Client: The target is an SseB protein N-terminal domain-containing protein from an unclassified Leucobacter.

Target sequence: MSDHDIMERLIGEAKAGRLELPELAAEFLGLSVALPSSTDPSEAGVTPVFVDIEGVPFMVVAASTEALRKTAALAGFAVTKRAGDIVSGIAPGLGLLVHTVHDTISFAPEILDDLRAGTSA

Starting nanobody, numbered sequentially along the chain: QVQLQESGGGLVQPGGSLRLSCAASGSISSFLNMGWYRQPPGKQREWVATIWIFGGTDYADSVKGRFAISRDNAKNTVYLQMNDLKPEDTAVYYCNAKLNLSESWGQGTQVTVSS

The two are predicted to dock like this:
Amino acid sequence: MSDHDIMERLIGEAKAGRLELPELAAEFLGLSVALPSSTDPSEAGVTPVFVDIEGVPFMVVAASTEALRKTAALAGFAVTKRAGDIVSGIAPGLGLLVHTVHDTISFAPEILDDLRAGTSA
Amino acid sequence: QVQLQESGGGLVQPGGSLRLSCAASGSISSFLNMGWYRQPPGKQREWVATIWIFGGTDYADSVKGRFAISRDNAKNTVYLQMNDLKPEDTAVYYCNAKLNLSESWGQGTQVTVSS
């Protein structure tokens, strides 16, 4: 089962009420994701794509390169990263929007704060 | 809780066009995606189209090239432009909007394609 298929299953379980959002987020840390970039990472580093949800910026990631194609108009490049590395590096006050081929889930800044605290402490 | 209301359904001849509207009771800019589903007579509800928060769109194979989903955030409305309609497109069409773990459905609008 690919990391993308694992992520789609986890989102489905959470929407069905069988998995809580913090538990989904903890499982997400172990997956690899594609991070879209509007700049070439080999030349100018990564420039992440953001969307605004009720005044809060959420960094966009895709669960696979196939899912990534749905954001191609926003970013022409991507890097593969472990989700845990993204969560560790994301600034406080930002959220994370995870996009699969068929689904999406968002992690509010508070959830990311809790994840970082749990993995650091 | 955001409420969704569909409109624009009706009776149309094969080859005709309709534009469905889905008005939301609040801002649609925070939904992770919105979409259209349909339930043909005697069949299960099936996915038709999705518009994602980042602007991307996806369509079921049966409607690609004929249907177009769009949104107008200022009007809190999502549209489904349906062109080259076929008898197989006859269904109740439902609007759907997804927040993170929750979703809202409209009550549906009937589209009938018949000569």

Consultant: All structures and binding outcomes here are predicted from models of the complex, not measured.

Client: Does the mutant with L32Y and G56S gain or lose affinity against the starting design, our baseline?

Consultant: It is predicted to lose a great deal. In the baseline, CDR1's Leu32 rests on the target's strand residues Leu97, Thr104, Ile105 and Ser106, while CDR2's Gly56 grazes target Lys70. The mutant has no reliable pose. Tyrosine may be too bulky there, but either replacement could be responsible.

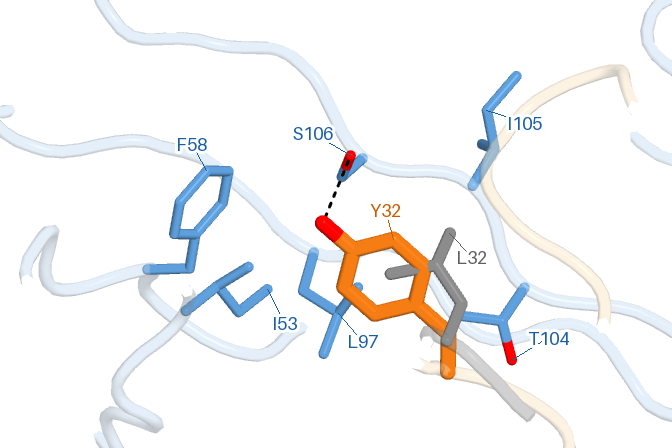
L32Y near target Leu97 and Thr104 to Ser106, with the old side chain gray, the new one orange and target residues blue. Here and below, any dashes link polar atoms that lie close in one sampled model; some don't hold up in repeat predictions, and the text doesn't count them.

Client: What's the verdict on S30N with D58T?

Consultant: Unfavourable, with much weaker predicted binding. The binder's Ser30 lies against target Glu54, and its Asp58 forms a salt bridge with target Lys70. Threonine cannot supply that charge, but with a paired change and no dependable pose, the cause stays open.

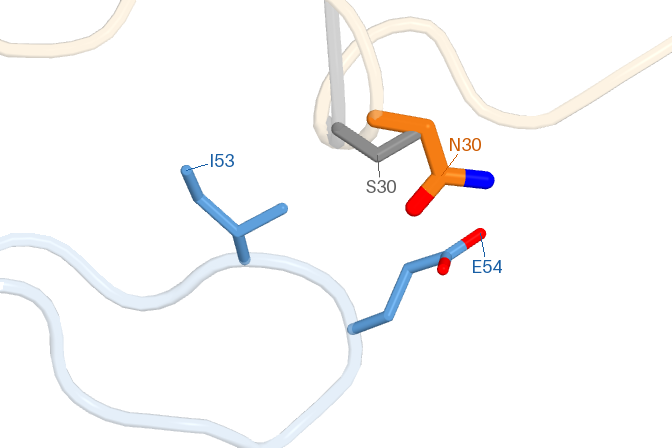
S30N laid onto the earlier design's pose, beside target Ile53 and Glu54.

Client: How does F54R with N100D compare with the baseline?

Consultant: It probably underperforms by a wide margin. The binder's Phe54 contacts target Lys70, Thr71 and His99, and CDR3's Asn100 hydrogen-bonds to target Ser106, including its backbone. No convincing pose emerges. Both replacements put charge at close contacts, and aspartate lacks asparagine's hydrogen-bond donor, so either could hurt.

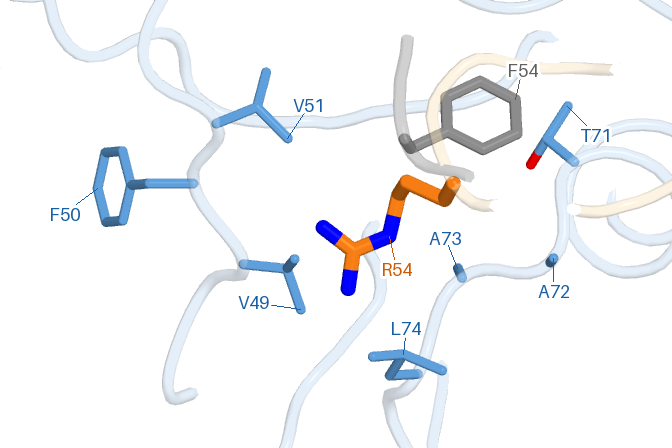
F54R with target Val49 to Val51 and Thr71 to Leu74.

Client: Does S30G alone gain or lose affinity?

Consultant: Neither; predicted affinity is about the same, and the baseline stays. Serine sits against target Glu54, whereas glycine only brushes Ile53 and Glu54 of the target. This side chain apparently contributes little.

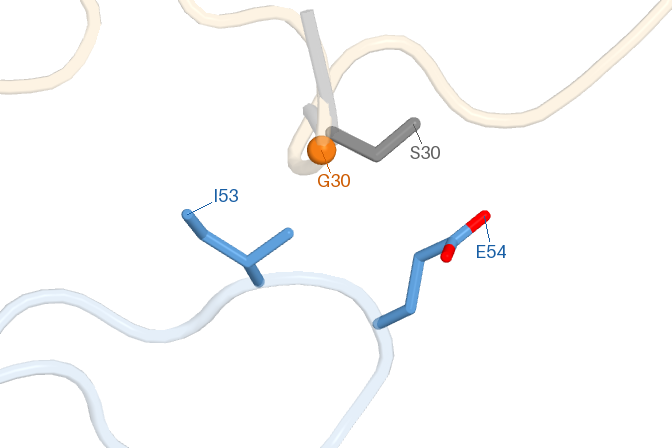
S30G beside target Ile53 and Glu54.

Client: What's the verdict on S30G with G56D?

Consultant: Unfavourable: modelled binding weakens, and the pose becomes uncertain. Since S30G is neutral alone, suspicion falls on the binder's Asp56. An acid near target Lys70 looks attractive, but a spot where glycine only just reaches the target may not accommodate a carboxylate.

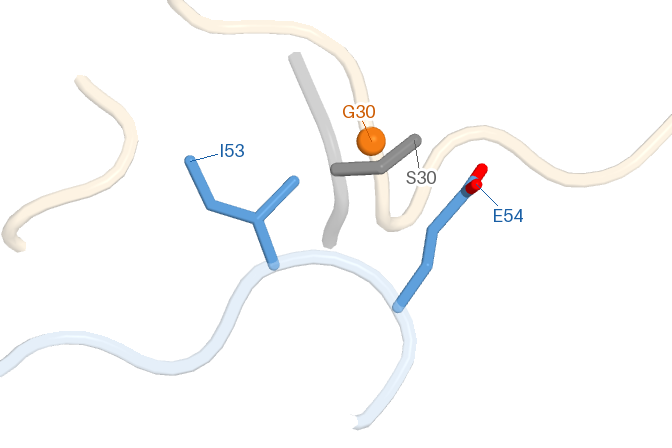
S30G, from the paired mutant, near target Ile53 and Glu54.

Client: Evaluate I53L for me.

Consultant: It probably falls far below the baseline. The binder's Ile53, in CDR2, packs against the target's own Ile53, on a strand. Leucine is just as large and hydrophobic, yet gives no trustworthy pose. I infer that isoleucine's shape, branched close to the backbone, matters to the fit or the loop's conformation.

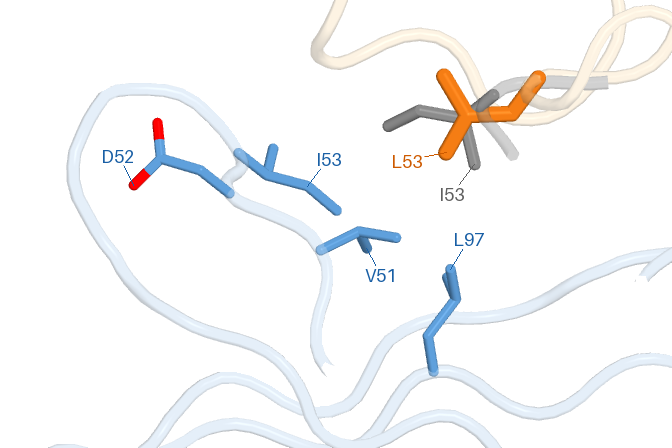
I53L with target Val51, Asp52, Ile53 and Leu97.

Client: Does F54L with K98R gain or lose affinity?

Consultant: It gains predicted affinity and becomes the baseline. Where the binder's Phe54 meets target Lys70, Thr71 and His99, Leu54 reaches the strand residues Val51 and Val60, a plausible hydrophobic match. In CDR3, Lys98 hardly touches target Lys15, and Arg98 comes close to that like charge, which isn't obviously helpful. The credit belongs to the pair.

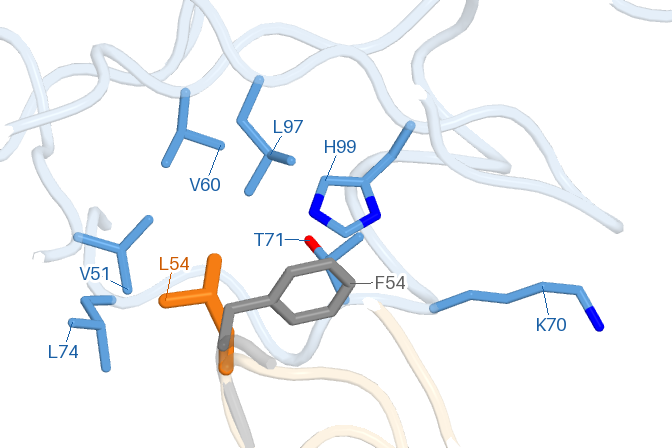
F54L among target Val51, Val60, Lys70, Thr71, Leu97 and His99.

Client: What's the verdict on N33R with L54R?

Consultant: Strongly unfavourable in the prediction, with no settled pose. The binder's Asn33 only skims target Thr104, while its Leu54 sits against the target's valines. A charge would suit that greasy patch poorly, though both mutants with Arg54 carry another replacement.

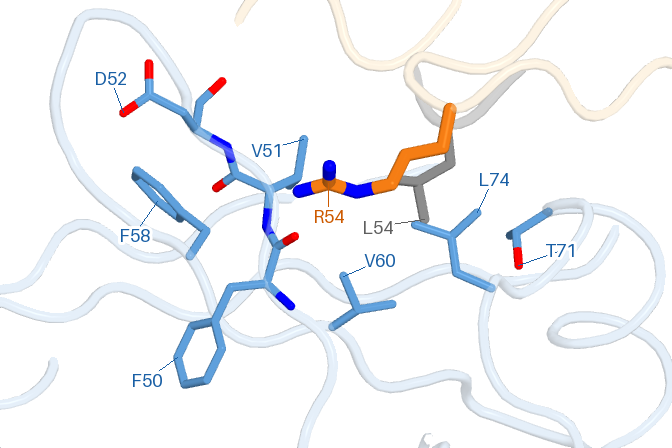
L54R laid onto the earlier design's pose, near target Val51, Val60, Thr71 and Leu74.

Client: How does G56A compare?

Consultant: It probably outperforms the baseline and is carried forward. Glycine glances off target Lys70, Thr71 and Ala72, whereas alanine's methyl rests on Lys70. The binder's Trp52 also reaches Lys70, and its Leu54 adds target Thr71 and Leu74. Closer packing seems to outweigh losing the contact of binder Leu32 with target Leu97 and the salt bridge from binder Asp58 to Lys70.

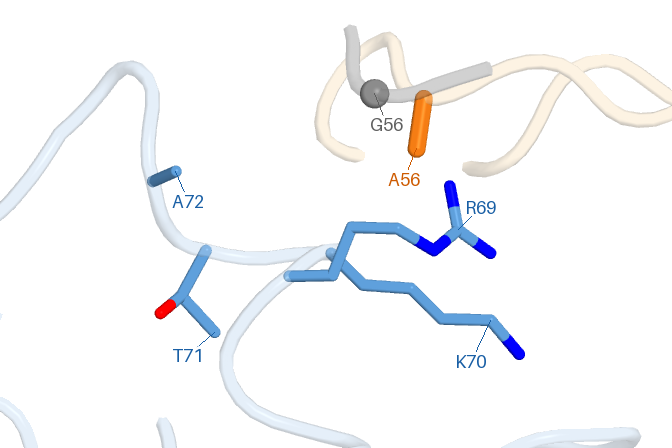
G56A beside target Arg69 to Ala72.

Client: Does S30G with A56F gain or lose affinity?

Consultant: It is expected to lose affinity. The binder's Phe56 covers target Arg69 as well as Lys70, but its Ile53 leaves target Val51, and Gly30 gives up packing on target Glu54. S30G is neutral on the earlier baseline, so the ring is the likelier cause, perhaps by displacing CDR2.

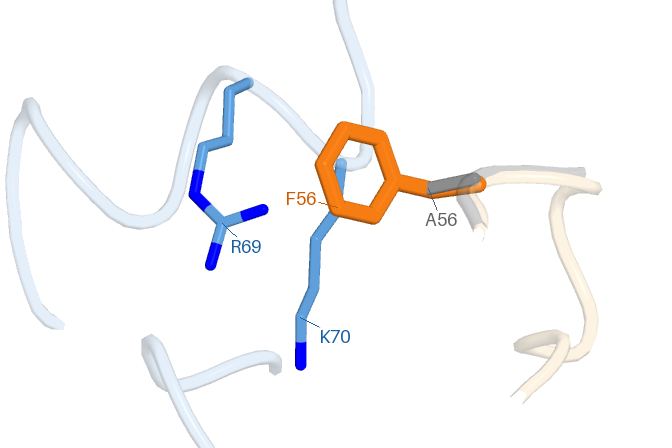
A56F with target Arg69 and Lys70.

Client: What's the verdict on L32I with L54W?

Consultant: Unfavourable, with far weaker computed binding and no reliable pose. The binder's Leu32 lies on target Thr104 and Ile105, and its Leu54 nestles among target Val51, Val60, Thr71, Leu74 and His99. Tryptophan may overfill that site, though the altered branching at 32 could also contribute.

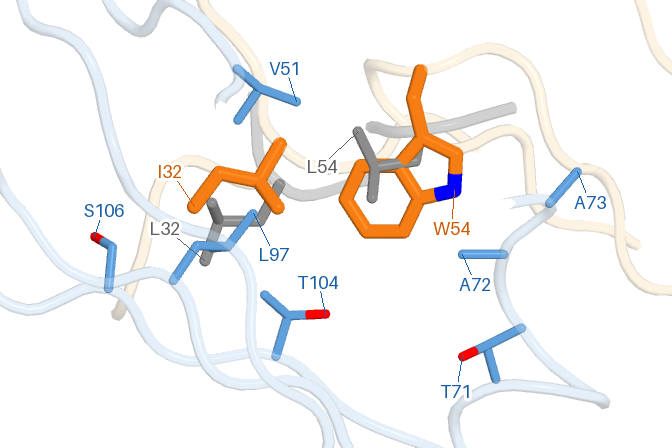
L54W and L32I with target Val51, Thr71 to Ala73, Leu97, Thr104 and Ser106.

Client: How does L101F fare against the baseline?

Consultant: It probably underperforms. At this CDR3 position, leucine and phenylalanine both meet target Ala14, Lys15 and Leu21 on the helices, plus Ile105. The binder's Leu32 gains packing on target Ser106 while its Asn100 loses it. The ring may nudge its neighbour, but the contacts don't clearly explain the drop.

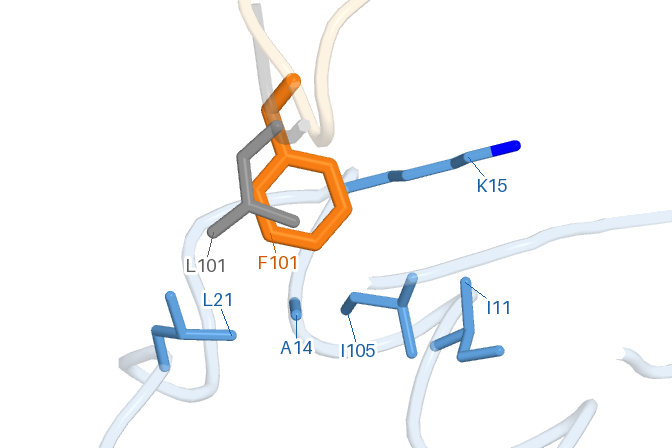
L101F among target Ile11, Ala14, Lys15, Leu21 and Ile105.

Client: Does L32S with L54A gain or lose affinity?

Consultant: It loses heavily in the prediction, and no dependable pose remains. Both binder leucines shrink, leaving less to cover target Thr104 and Ile105 on one side and Val51 and Val60 on the other. Lost hydrophobic burial is a reasonable explanation, though I can't apportion it.

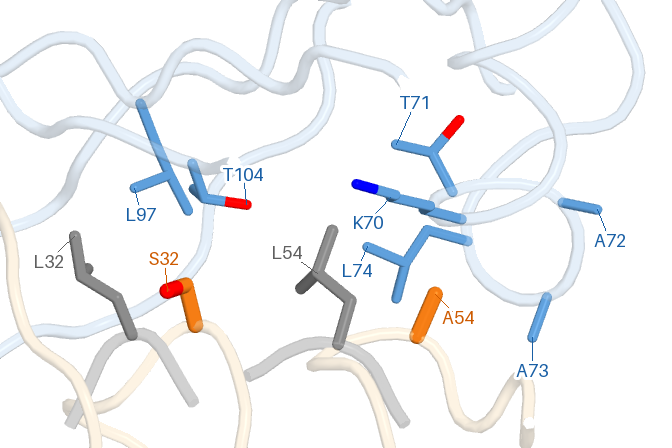
L54A and L32S with target Lys70 to Leu74, Leu97 and Thr104.

Client: What's the verdict on N100F?

Consultant: Unfavourable, with weaker predicted binding. The binder's Asn100 packs against target Ile105 and Ser106 and hydrogen-bonds to the latter. Phenylalanine touches target Ile53 and Ser106 but forfeits those bonds. Binder Ser30 shifts onto target Ile53 and bonds to the backbone of Glu54, apparently without compensating. This strand seems to want a polar partner.

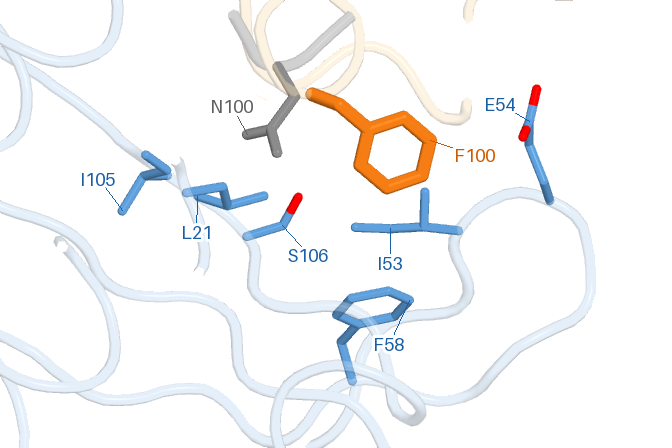
N100F with target Ile53, Glu54, Ile105 and Ser106.

Client: Evaluate L99K against the baseline.

Consultant: It probably does better, and becomes the new baseline. CDR3's Leu99 has no lasting contact with the target, whereas lysine forms a salt bridge with Glu54 in a target loop. That charge pairing likely explains the gain, despite the binder's Ile53 slipping off target Val51.

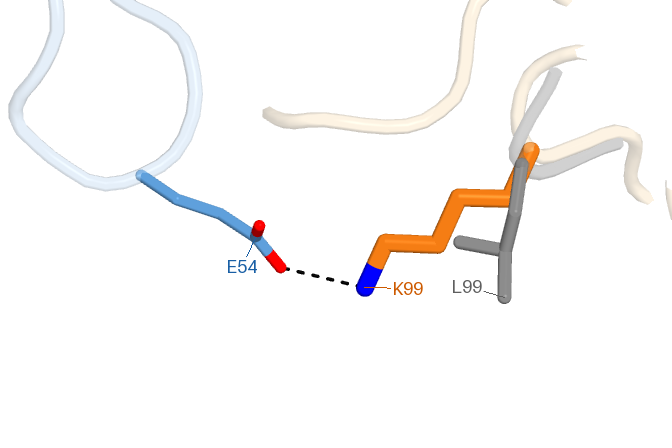
L99K beside target Glu54.

Client: Does L32I with N100S gain or lose affinity?

Consultant: It loses a lot of modelled affinity. The binder's Ile32 keeps target Thr104 and trades Ile105 for Leu97. Its Ser100 retains the bond to the backbone of target Ser106, but loses asparagine's other hydrogen bond and its packing. Binder Ser30 and Ile53 gain contacts with target Ile53 and Val51, respectively. Both replacements let go of target Ile105, which may be the cost.

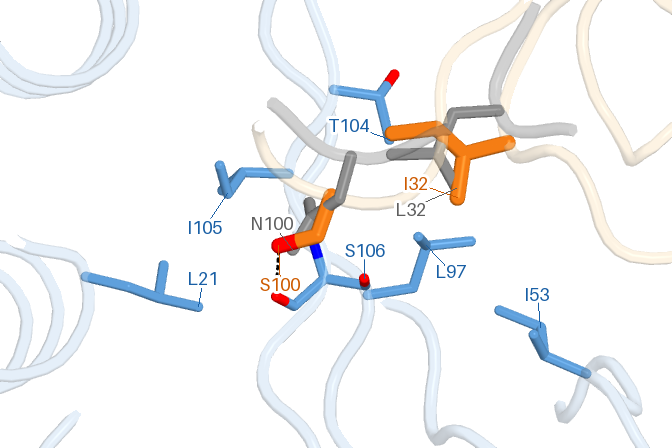
L32I and N100S with target Leu97 and Thr104 to Ser106.

Client: What's the verdict on L32F with R98Y?

Consultant: Unfavourable, with much weaker binding expected. The binder's Phe32 adds target Leu97 and Ser106. Its Tyr98 still lies on target Lys15 and bonds to the backbone of Thr104, but lacks the salt bridge Arg98 makes with target Asp103 in this baseline. Binder Ser30, Asn100 and Leu101 also lose packing on target Glu54, Ile105 and Leu21, respectively. Either the missing charge or the added bulk could be responsible.

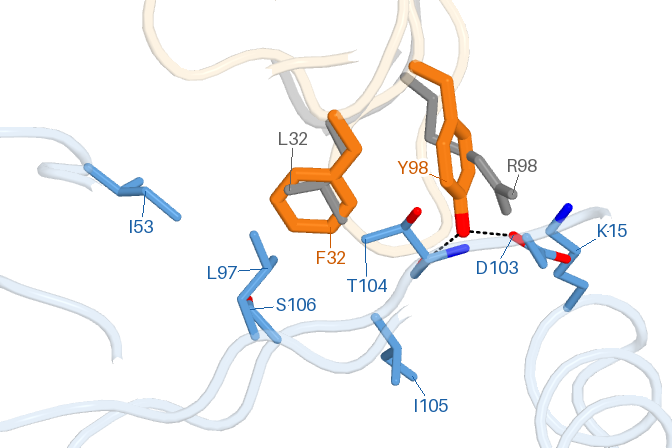
L32F and R98Y with target Lys15, Leu97 and Asp103 to Ser106.

Client: How does N33A with W52F compare?

Consultant: It probably outperforms the baseline, and both replacements are kept. Neither asparagine nor alanine at binder position 33 touches the target consistently. In CDR2, Phe52 keeps tryptophan's contacts with target His102, Asp103 and Thr104, and exchanges Lys70 for His99. Binder Ile53 and Leu54 now reach target Leu97, while binder Asp58 swaps a salt bridge with target Arg69 for a hydrogen bond to His102. The smaller side chains may let CDR2 settle closer, though neither is tested alone.

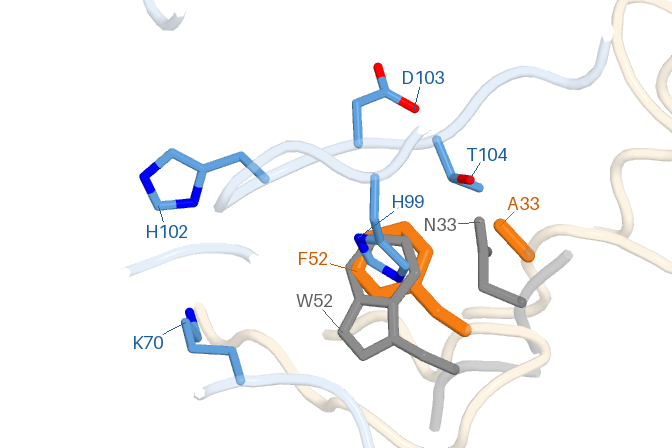
W52F and N33A with target Lys70, His99 and His102 to Thr104.

Client: Does R98T gain or lose affinity?

Consultant: It suffers a large predicted loss. The binder's Arg98 lies along target Lys15, pairs with Asp103 and hydrogen-bonds to the backbone of Thr104. Threonine merely brushes Lys15, and binder Leu54 and Ala56 lose target Thr71 and Lys70, respectively. Arginine's reach and charge seem worth far more than any repulsion from Lys15.

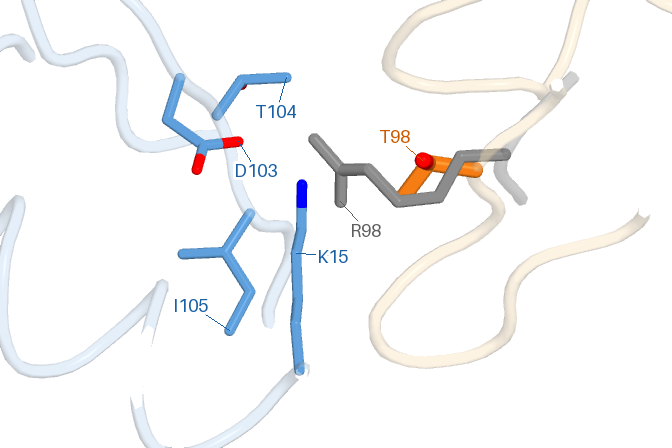
R98T with target Lys15 and Asp103 to Ile105.

Client: Which design is best overall?

Consultant: The one carrying N33A, W52F, F54L, G56A, K98R and L99K. It is predicted to bind far better than the start, with a confidently modelled interface.

Its sequence is: QVQLQESGGGLVQPGGSLRLSCAASGSISSFLAMGWYRQPPGKQREWVATIFILGATDYADSVKGRFAISRDNAKNTVYLQMNDLKPEDTAVYYCNARKNLSESWGQGTQVTVSS

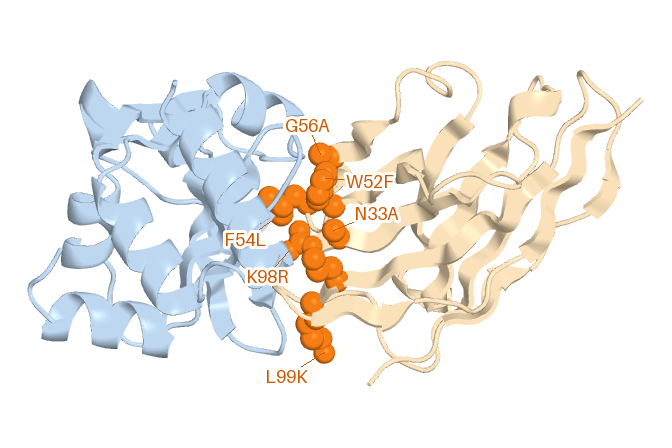
The whole final complex, target pale blue and binder pale orange, with side chains that differ from the start as orange spheres.

Client: What does this target want from a binder?

Consultant: The predictions favor well-fitted, medium-sized hydrophobic side chains on its strands and neighbouring helices. That means binder Ile53 against target Ile53 and Leu97, binder Leu54 against Val51 and Val60, and binder Leu101 against Ala14, Leu21 and Ile105. Binder Leu32 covers target Leu97 and Thr104 to Ser106, though it is only ever replaced in pairs. Phe52, accompanied by Ala33, suits the target surface from His99 to Thr104, and a small alanine at binder position 56 suits target Lys70.

Around that packing, they favor specific polar partners: binder Arg98 for target Asp103, Lys99 for target Glu54, and Asn100 for target Ser106. Binder position 30 tolerates glycine.

They argue against leucine at binder position 53, threonine at 98, and phenylalanine at 100 or 101. With less certainty, because the changes come paired, they also discourage charge or a very different size at 54, and an acid or a ring at 56. Touching more of this target seems to matter less than fitting its shape and meeting its polar groups.